# Side-chain swaps in a nanobody against a Deinococcus DUF559 protein

The starting design was a nanobody modelled against a DUF559 domain-containing protein from Deinococcus. Its three antigen-binding loops (CDR1, CDR2 and CDR3) and part of its framework lay across a patch of target helices, strands and loops. All structures and outcomes described here came from computation rather than experiment.

Target sequence: MTPEEALLWRHLRGKKLGVSFRRQEPMGRYVADFVCYEQSLVIELDGSQHLNSEADRQRDADMAEHGFETLRFWNHEIRNNLSGVLERIQQTLEARGEL

Starting nanobody: EVQLVESGGGLVQPGRSLTLSCAASGFTFSEYYMGWYRQAPGKQRELVAAIYEEFPYYADSVKGRFTISRDNAKNSIYLQMNSLRPEDTALYYCAAIRFATWTSYWGQGTQVTVSS

A model of the two together, with the target as the first chain:
Amino acid sequence: MTPEEALLWRHLRGKKLGVSFRRQEPMGRYVADFVCYEQSLVIELDGSQHLNSEADRQRDADMAEHGFETLRFWNHEIRNNLSGVLERIQQTLEARGEL
Amino acid sequence: EVQLVESGGGLVQPGRSLTLSCAASGFTFSEYYMGWYRQAPGKQRELVAAIYEEFPYYADSVKGRFTISRDNAKNSIYLQMNSLRPEDTALYYCAAIRFATWTSYWGQGTQVTVSS
Repeated sequence: MTPEEALLWRHLRGKKLGVSFRRQEPMGRYVADFVCYEQSLVIELDGSQHLNSEADRQRDADMAEHGFETLRFWNHEIRNNLSGVLERIQQTLEARGEL
Repeated sequence: EVQLVESGGGLVQPGRSLTLSCAASGFTFSEYYMGWYRQAPGKQRELVAAIYEEFPYYADSVKGRFTISRDNAKNSIYLQMNSLRPEDTALYYCAAIRFATWTSYWGQGTQVTVSS
């Protein structure tokens, strides 16, 4: 678990955003950094080498088939703009939970 | 042997209601993410509604009109479809998914046709 994952987890755990997240969740051949099954949301934290890979595109498509949206954040966003990251996560959860 | 058997499809007029049922066997029902998916001719299969534990999820196109429910005692899920529209016409599939292994099971489907 990276320092950035640990930092974000402190703000996701314990239903701090009103929903349950799991971390390092096995999802077949994938391991999700964080997943909220209640709102079908996957969160992935990426280093600079993960940008726009074919594997990322396929993973997101596999998740989307079952209603999962994937939010991706750079590790430097976690370190340098955690409040913005949390705001985007909260807005996404609110939008998915409507109706 | 895993089996998912859908029922309740049919031909209905726009604005009417229909209830789909899916009876499951051959697996520990309570451990699975269960869902209804649909496929119209010439289109890709799409998620309609899902239920994980007691938490439902709905596609935007059906929110407020469809209700998914789960009865663990009967190993069944249901889809109550209200205010049906012609664009709801599709073959509706029940699915059971264990995300830890990415294992999915699918029924044969039940046809819903909404036509005036």

Residues are numbered sequentially along each chain, not by an antibody scheme.

The interface centered on the target's helical His66, which was surrounded by the binder's Tyr33, Tyr37, Leu47, Ile97, Phe99 and Trp102. The CDR3 backbone hydrogen-bonded to that of target Gly28, while CDR2 met target Arg22, Tyr37, Glu38 and Arg96. From the binder's framework, Arg45 formed a salt bridge with target Glu65, and Lys63 rested against the target's C-terminus. Each trial made one swap in the running best, initially this design, and was judged against it.

## Trial 1: Phe99 to Gln

Swapping binder Phe99 to Gln was disfavored by the calculation. In CDR3, the phenyl ring had nestled among target Met27, Tyr37, His66 and Phe68, and the backbone had bonded to target Gly28. The glutamine variant could not be placed reliably. A polar amide was probably a poor match for such nonpolar and aromatic neighbors, and Phe99 stayed.

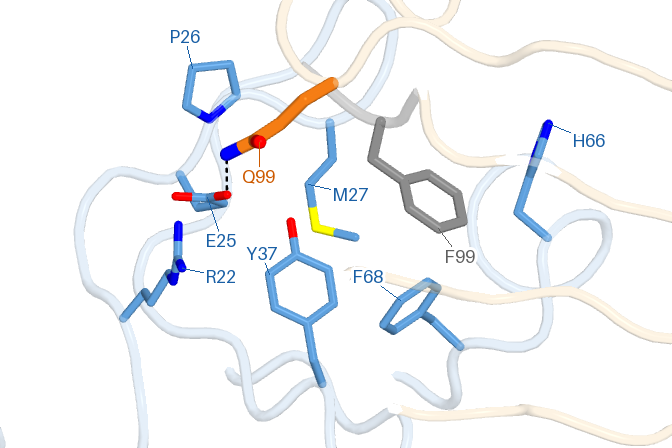
Phe99 to Gln, with the old side chain in gray, the new in orange, and target residues including Met27, Tyr37, His66 and Phe68 in blue. Only one of the repeated predictions is pictured each time, with dashes for its possible hydrogen bonds; a bond that most other predictions lack is treated as absent in the text.

## Trial 2: Phe55 to Tyr

The calculation was indifferent to Phe55 to Tyr in the binder's CDR2. Both rings lay against target Glu38, and the added hydroxyl made no new contact. With nothing gained, the running best kept phenylalanine.

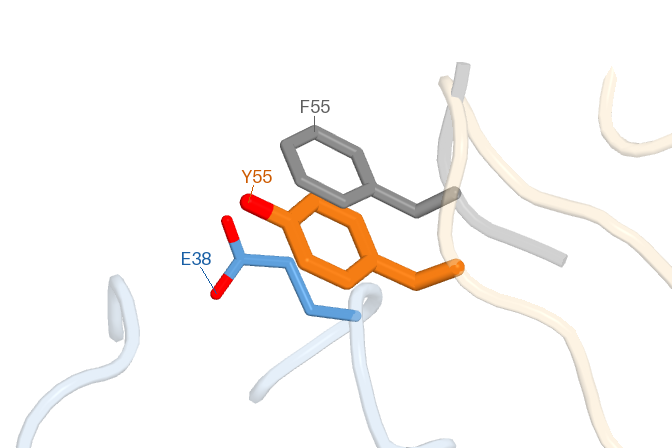
Phe55 to Tyr beside target Glu38.

## Trial 3: Tyr52 to Phe

Binder Tyr52 to Phe, also in CDR2, was neither favored nor disfavored. Removing the hydroxyl cost a hydrogen bond to target Arg22, but the ring still leaned on target Tyr37. That bond therefore seemed to contribute little, although Tyr52 was retained.

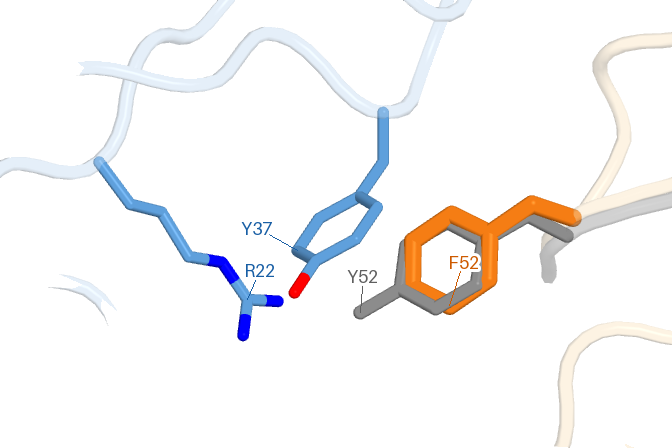
Tyr52 to Phe with target Arg22 and Tyr37.

## Trial 4: Phe55 to Arg

Changing binder Phe55 to Arg was disfavored. The ring had rested on target Glu38, so a positive charge might have seemed a natural partner, yet the variant had no dependable pose and was dropped. A flat ring against the glutamate may have been worth more than a possible ion pair.

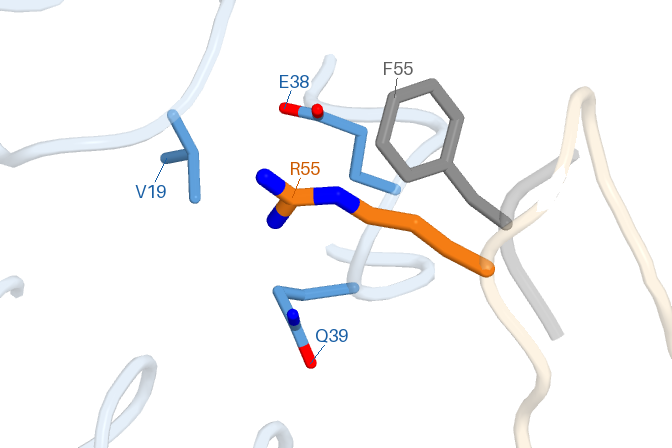
Phe55 to Arg near target Val19, Glu38 and Gln39.

## Trial 5: Phe55 to Met

Binder Phe55 to Met was strongly disfavored by the calculation. Methionine preserved hydrophobic character, but no trustworthy arrangement replaced the ring's contact with target Glu38. Since tyrosine had been tolerated and both flexible chains had not, aromatic shape appeared to be the requirement. Phe55 remained.

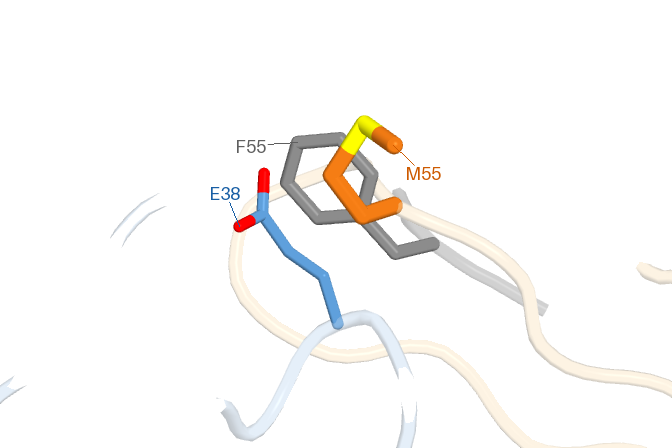
Phe55 to Met next to target Glu38.

## Trial 6: Phe99 to Leu

The binder swap Phe99 to Leu was disfavored and set aside. The model gave no firm position for this variant. Leucine is nonpolar but smaller than phenylalanine and not flat, so it probably could not fill the same space among target Met27, Tyr37, His66 and Phe68.

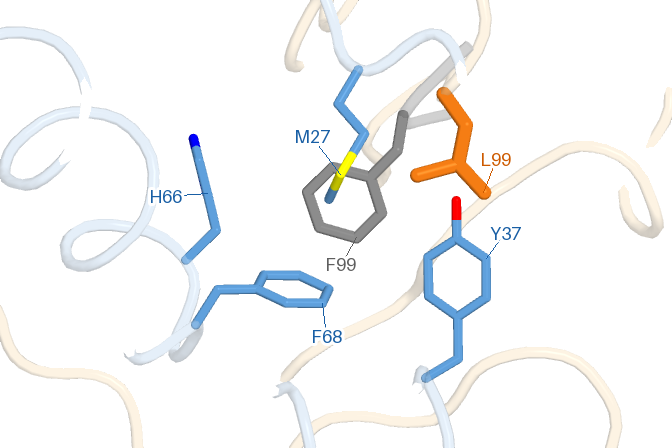
Phe99 to Leu among target Met27, Tyr37, His66 and Phe68.

## Trial 7: Thr101 to Val

Thr101 to Val, in the binder's CDR3, was disfavored. Threonine had only grazed target Gly28, yet replacing its hydroxyl with a methyl group left the pose uncertain. The target contacts did not explain this result. Threonine was kept.

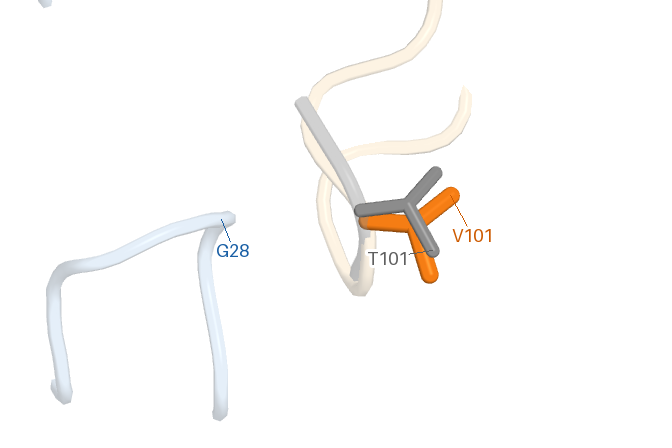
Thr101 to Val by target Gly28.

## Trial 8: Ile97 to Leu

Binder Ile97 to Leu made no appreciable difference to the calculation. Either isomer set a hydrocarbon side chain from CDR3 against target His66. Elsewhere, binder Tyr58 gained contact with target Leu99, without evident benefit. The starting design remained the running best.

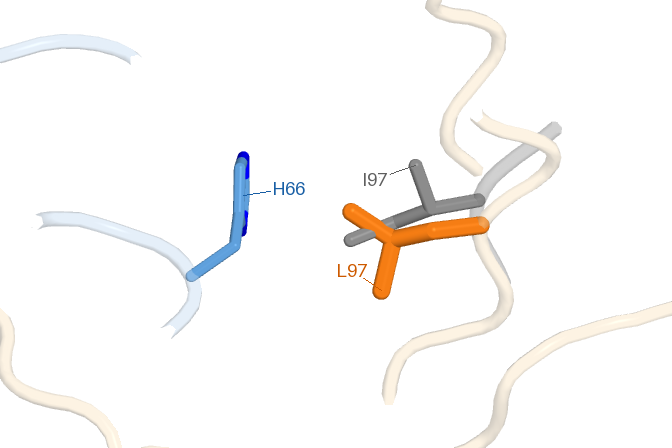
Ile97 to Leu alongside target His66.

## Trial 9: Phe99 to Met

When binder Phe99 was swapped to Met, the calculation disfavored it heavily. The ring's fit among target Met27, Tyr37, His66 and Phe68 gave way to a poorly defined complex, and the swap was discarded. As with leucine, hydrophobicity alone seemed insufficient at this site.

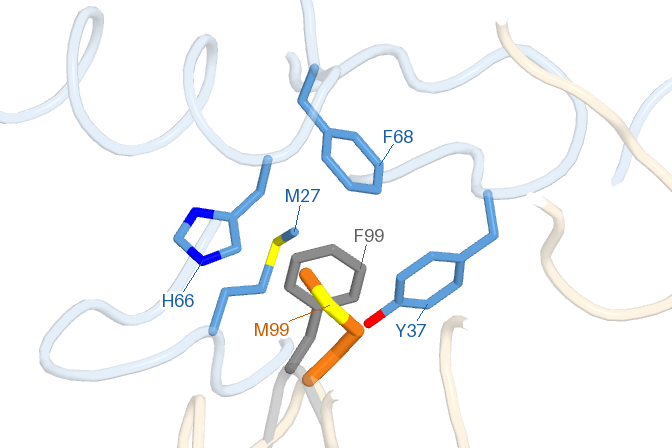
Phe99 to Met with target Met27, Tyr37, His66 and Phe68.

## Trial 10: Tyr52 to Asp

Binder Tyr52 to Asp was strongly disfavored and was not kept. Aspartate could in principle have paired with target Arg22, the tyrosine's hydrogen-bond partner, but no reliable pose emerged. The earlier tolerance of phenylalanine suggested that the important loss was the ring lying against target Tyr37. Repulsion from nearby target Glu38 may have added to the cost.

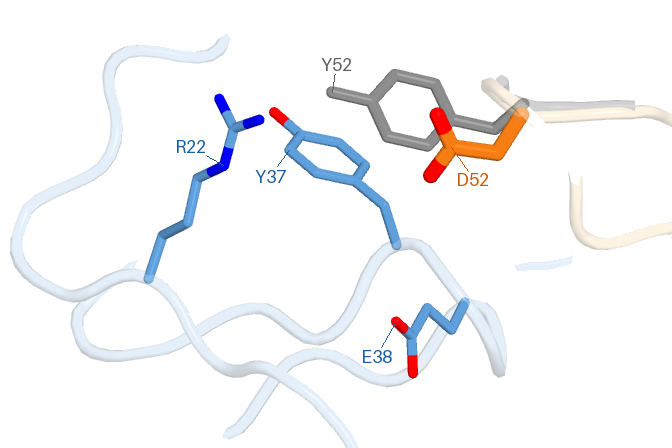
Tyr52 to Asp, laid onto the earlier design's pose, with target Arg22, Tyr37 and Glu38.

## Trial 11: Tyr33 to Arg

Tyr33 to Arg, in the binder's CDR1, was favored by the calculation. Tyrosine had hydrogen-bonded to the backbone of target His66; arginine preserved that bond and also pressed against the histidine. Its guanidinium group is a good donor for backbone carbonyls, and its long chain offers packing surface, a combination that plausibly explained the gain. This variant became the running best.

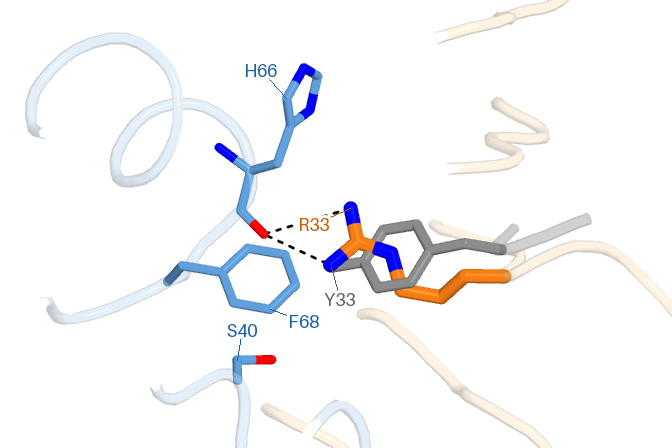
Tyr33 to Arg near target Ser40, His66 and Phe68.

## Trial 12: Trp102 to Phe

Swapping binder Trp102 to Phe was disfavored by a wide margin. The CDR3 indole had stretched from target Met27 to the helix bearing Asp62, Met63 and His66. With phenylalanine, the binder's placement became doubtful, perhaps because the smaller ring could not span that surface. Tryptophan stayed.

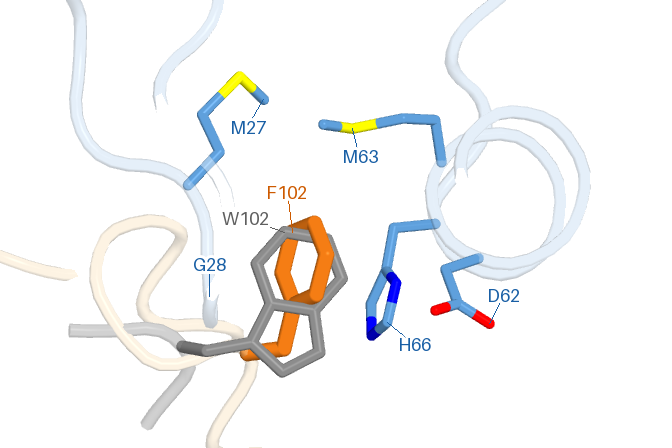
Trp102 to Phe with target Met27, Gly28, Asp62, Met63 and His66.

## Trial 13: Ala100 to Glu

Ala100 to Glu, in the binder's CDR3, was favored. Alanine had offered only a backbone hydrogen bond to target Gly28. Glutamate kept it and added a salt bridge to target Arg22. It also approached the like charge of target Glu25, and binder Arg45 lost its salt bridge to target Glu65, but the new pairing apparently outweighed both. Glu100 joined Arg33 in the running best.

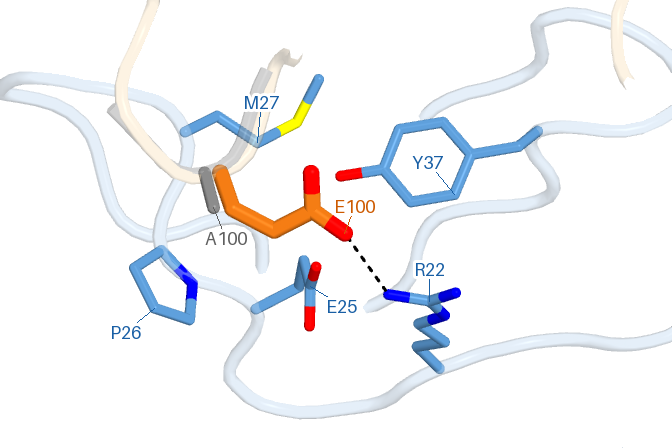
Ala100 to Glu near target Arg22, Glu25, Pro26, Met27 and Tyr37.

## Trial 14: Phe99 to Ile

Binder Phe99 to Ile was strongly disfavored. Phenylalanine had still occupied its place among target Met27, Tyr37, His66 and Phe68, whereas the isoleucine variant could not be positioned with confidence. A short chain branched near the backbone was presumably another poor substitute for the ring, which was retained.

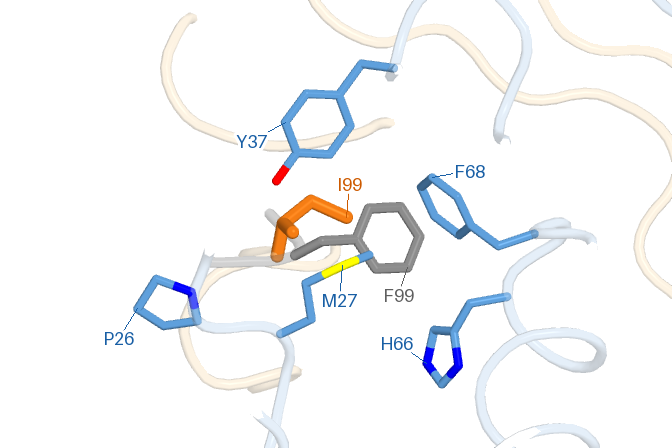
Phe99 to Ile among target Pro26, Met27, Tyr37, His66 and Phe68.

## Trial 15: Glu100 to Ser

Changing binder Glu100 to Ser was sharply disfavored by the calculation. The backbone bond to target Gly28 survived, but the salt bridge to target Arg22 disappeared, and binder Arg33 no longer packed against target His66. Removing the charge near target Glu25 did not compensate. This supported the inference that the salt bridge mattered, and Glu100 was kept.

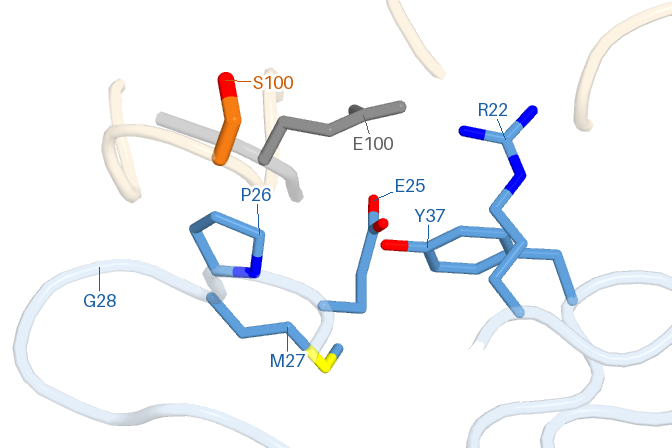
Glu100 to Ser with target residues including Arg22, Glu25 and Gly28.

## Trial 16: Arg33 to Ser

Binder Arg33 to Ser was disfavored. Serine, probably too short to reach, made no lasting contact where arginine had both bonded to and rested on target His66. Binder Arg45 regained its salt bridge with target Glu65, and a like-charge approach between binder Glu53 and target Glu38 vanished, but these changes were evidently not enough. Arg33 remained.

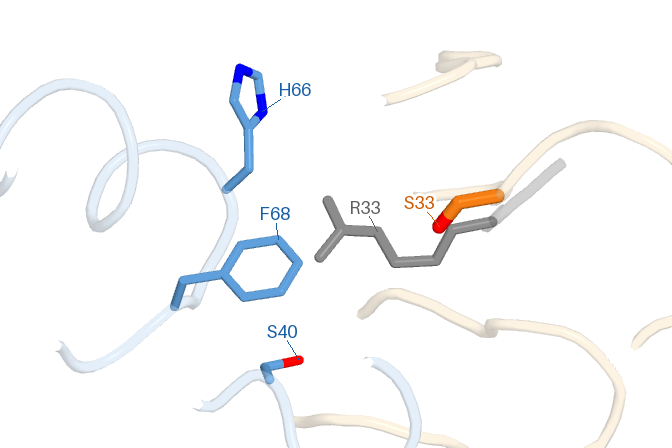
Arg33 to Ser near target Ser40, His66 and Phe68.

## Trial 17: Tyr57 to Leu

Tyr57 to Leu, in the binder's CDR2, was favored by the calculation and carried forward. In the running best, tyrosine had lain against target Gly67 and Arg96. Leucine touched only Gly67, and binder Tyr52 lost its hydrogen bond to target Arg22. These lost contacts did not account for the improvement, though a smaller side chain may have sat more comfortably against the glycine.

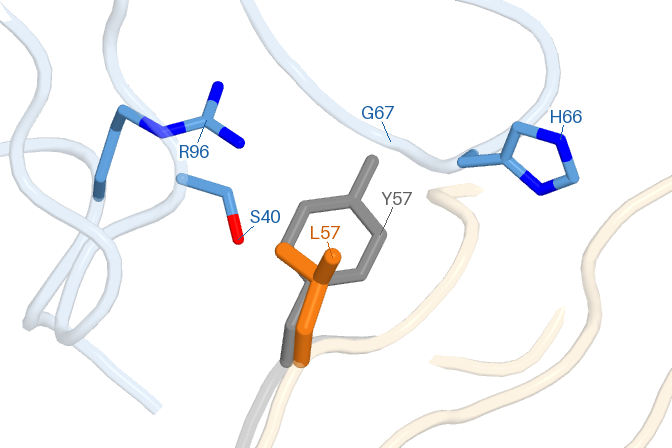
Tyr57 to Leu with target Ser40, His66, Gly67 and Arg96.

## The design with Arg33, Leu57 and Glu100

The best design overall combined Tyr33 to Arg, Ala100 to Glu and Tyr57 to Leu. The calculation strongly favored it over the start, and its interface was predicted with confidence.

Final nanobody: EVQLVESGGGLVQPGRSLTLSCAASGFTFSEYRMGWYRQAPGKQRELVAAIYEEFPLYADSVKGRFTISRDNAKNSIYLQMNSLRPEDTALYYCAAIRFETWTSYWGQGTQVTVSS

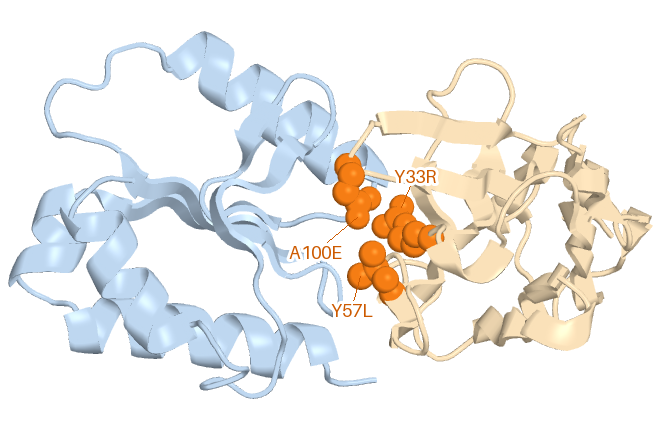
The whole final complex, with the target in pale blue, the binder in pale orange and the side chains that differ from the start as orange spheres.

## What this target wants from a binder

The predictions favor a binder that encloses target His66, here with Arg33, Tyr37, Leu47, Ile97, Phe99 and Trp102, while the CDR3 backbone bonds to target Gly28. Large aromatic side chains appear to carry this core: phenylalanine at binder position 99 and tryptophan at 102. Position 97 accepts isoleucine or leucine.

Around the core, the predictions favor arginine at binder position 33, which bonds to and packs against target His66, and glutamate at 100, which pairs with target Arg22. Binder positions 52 and 55 call for a ring, either phenylalanine or tyrosine, against target Tyr37 and Glu38. Leucine is preferred to tyrosine at binder position 57, and threonine to valine at 101, for reasons the contacts leave open.

The swaps to avoid in the binder, by these predictions, are nonaromatic residues at 52, 55 or 99, a smaller ring at 102, and serine at 33 or 100. A complementary charge was favored where it added to existing contacts, as at 100, and disfavored where it displaced a packed ring, as at 52 and 55.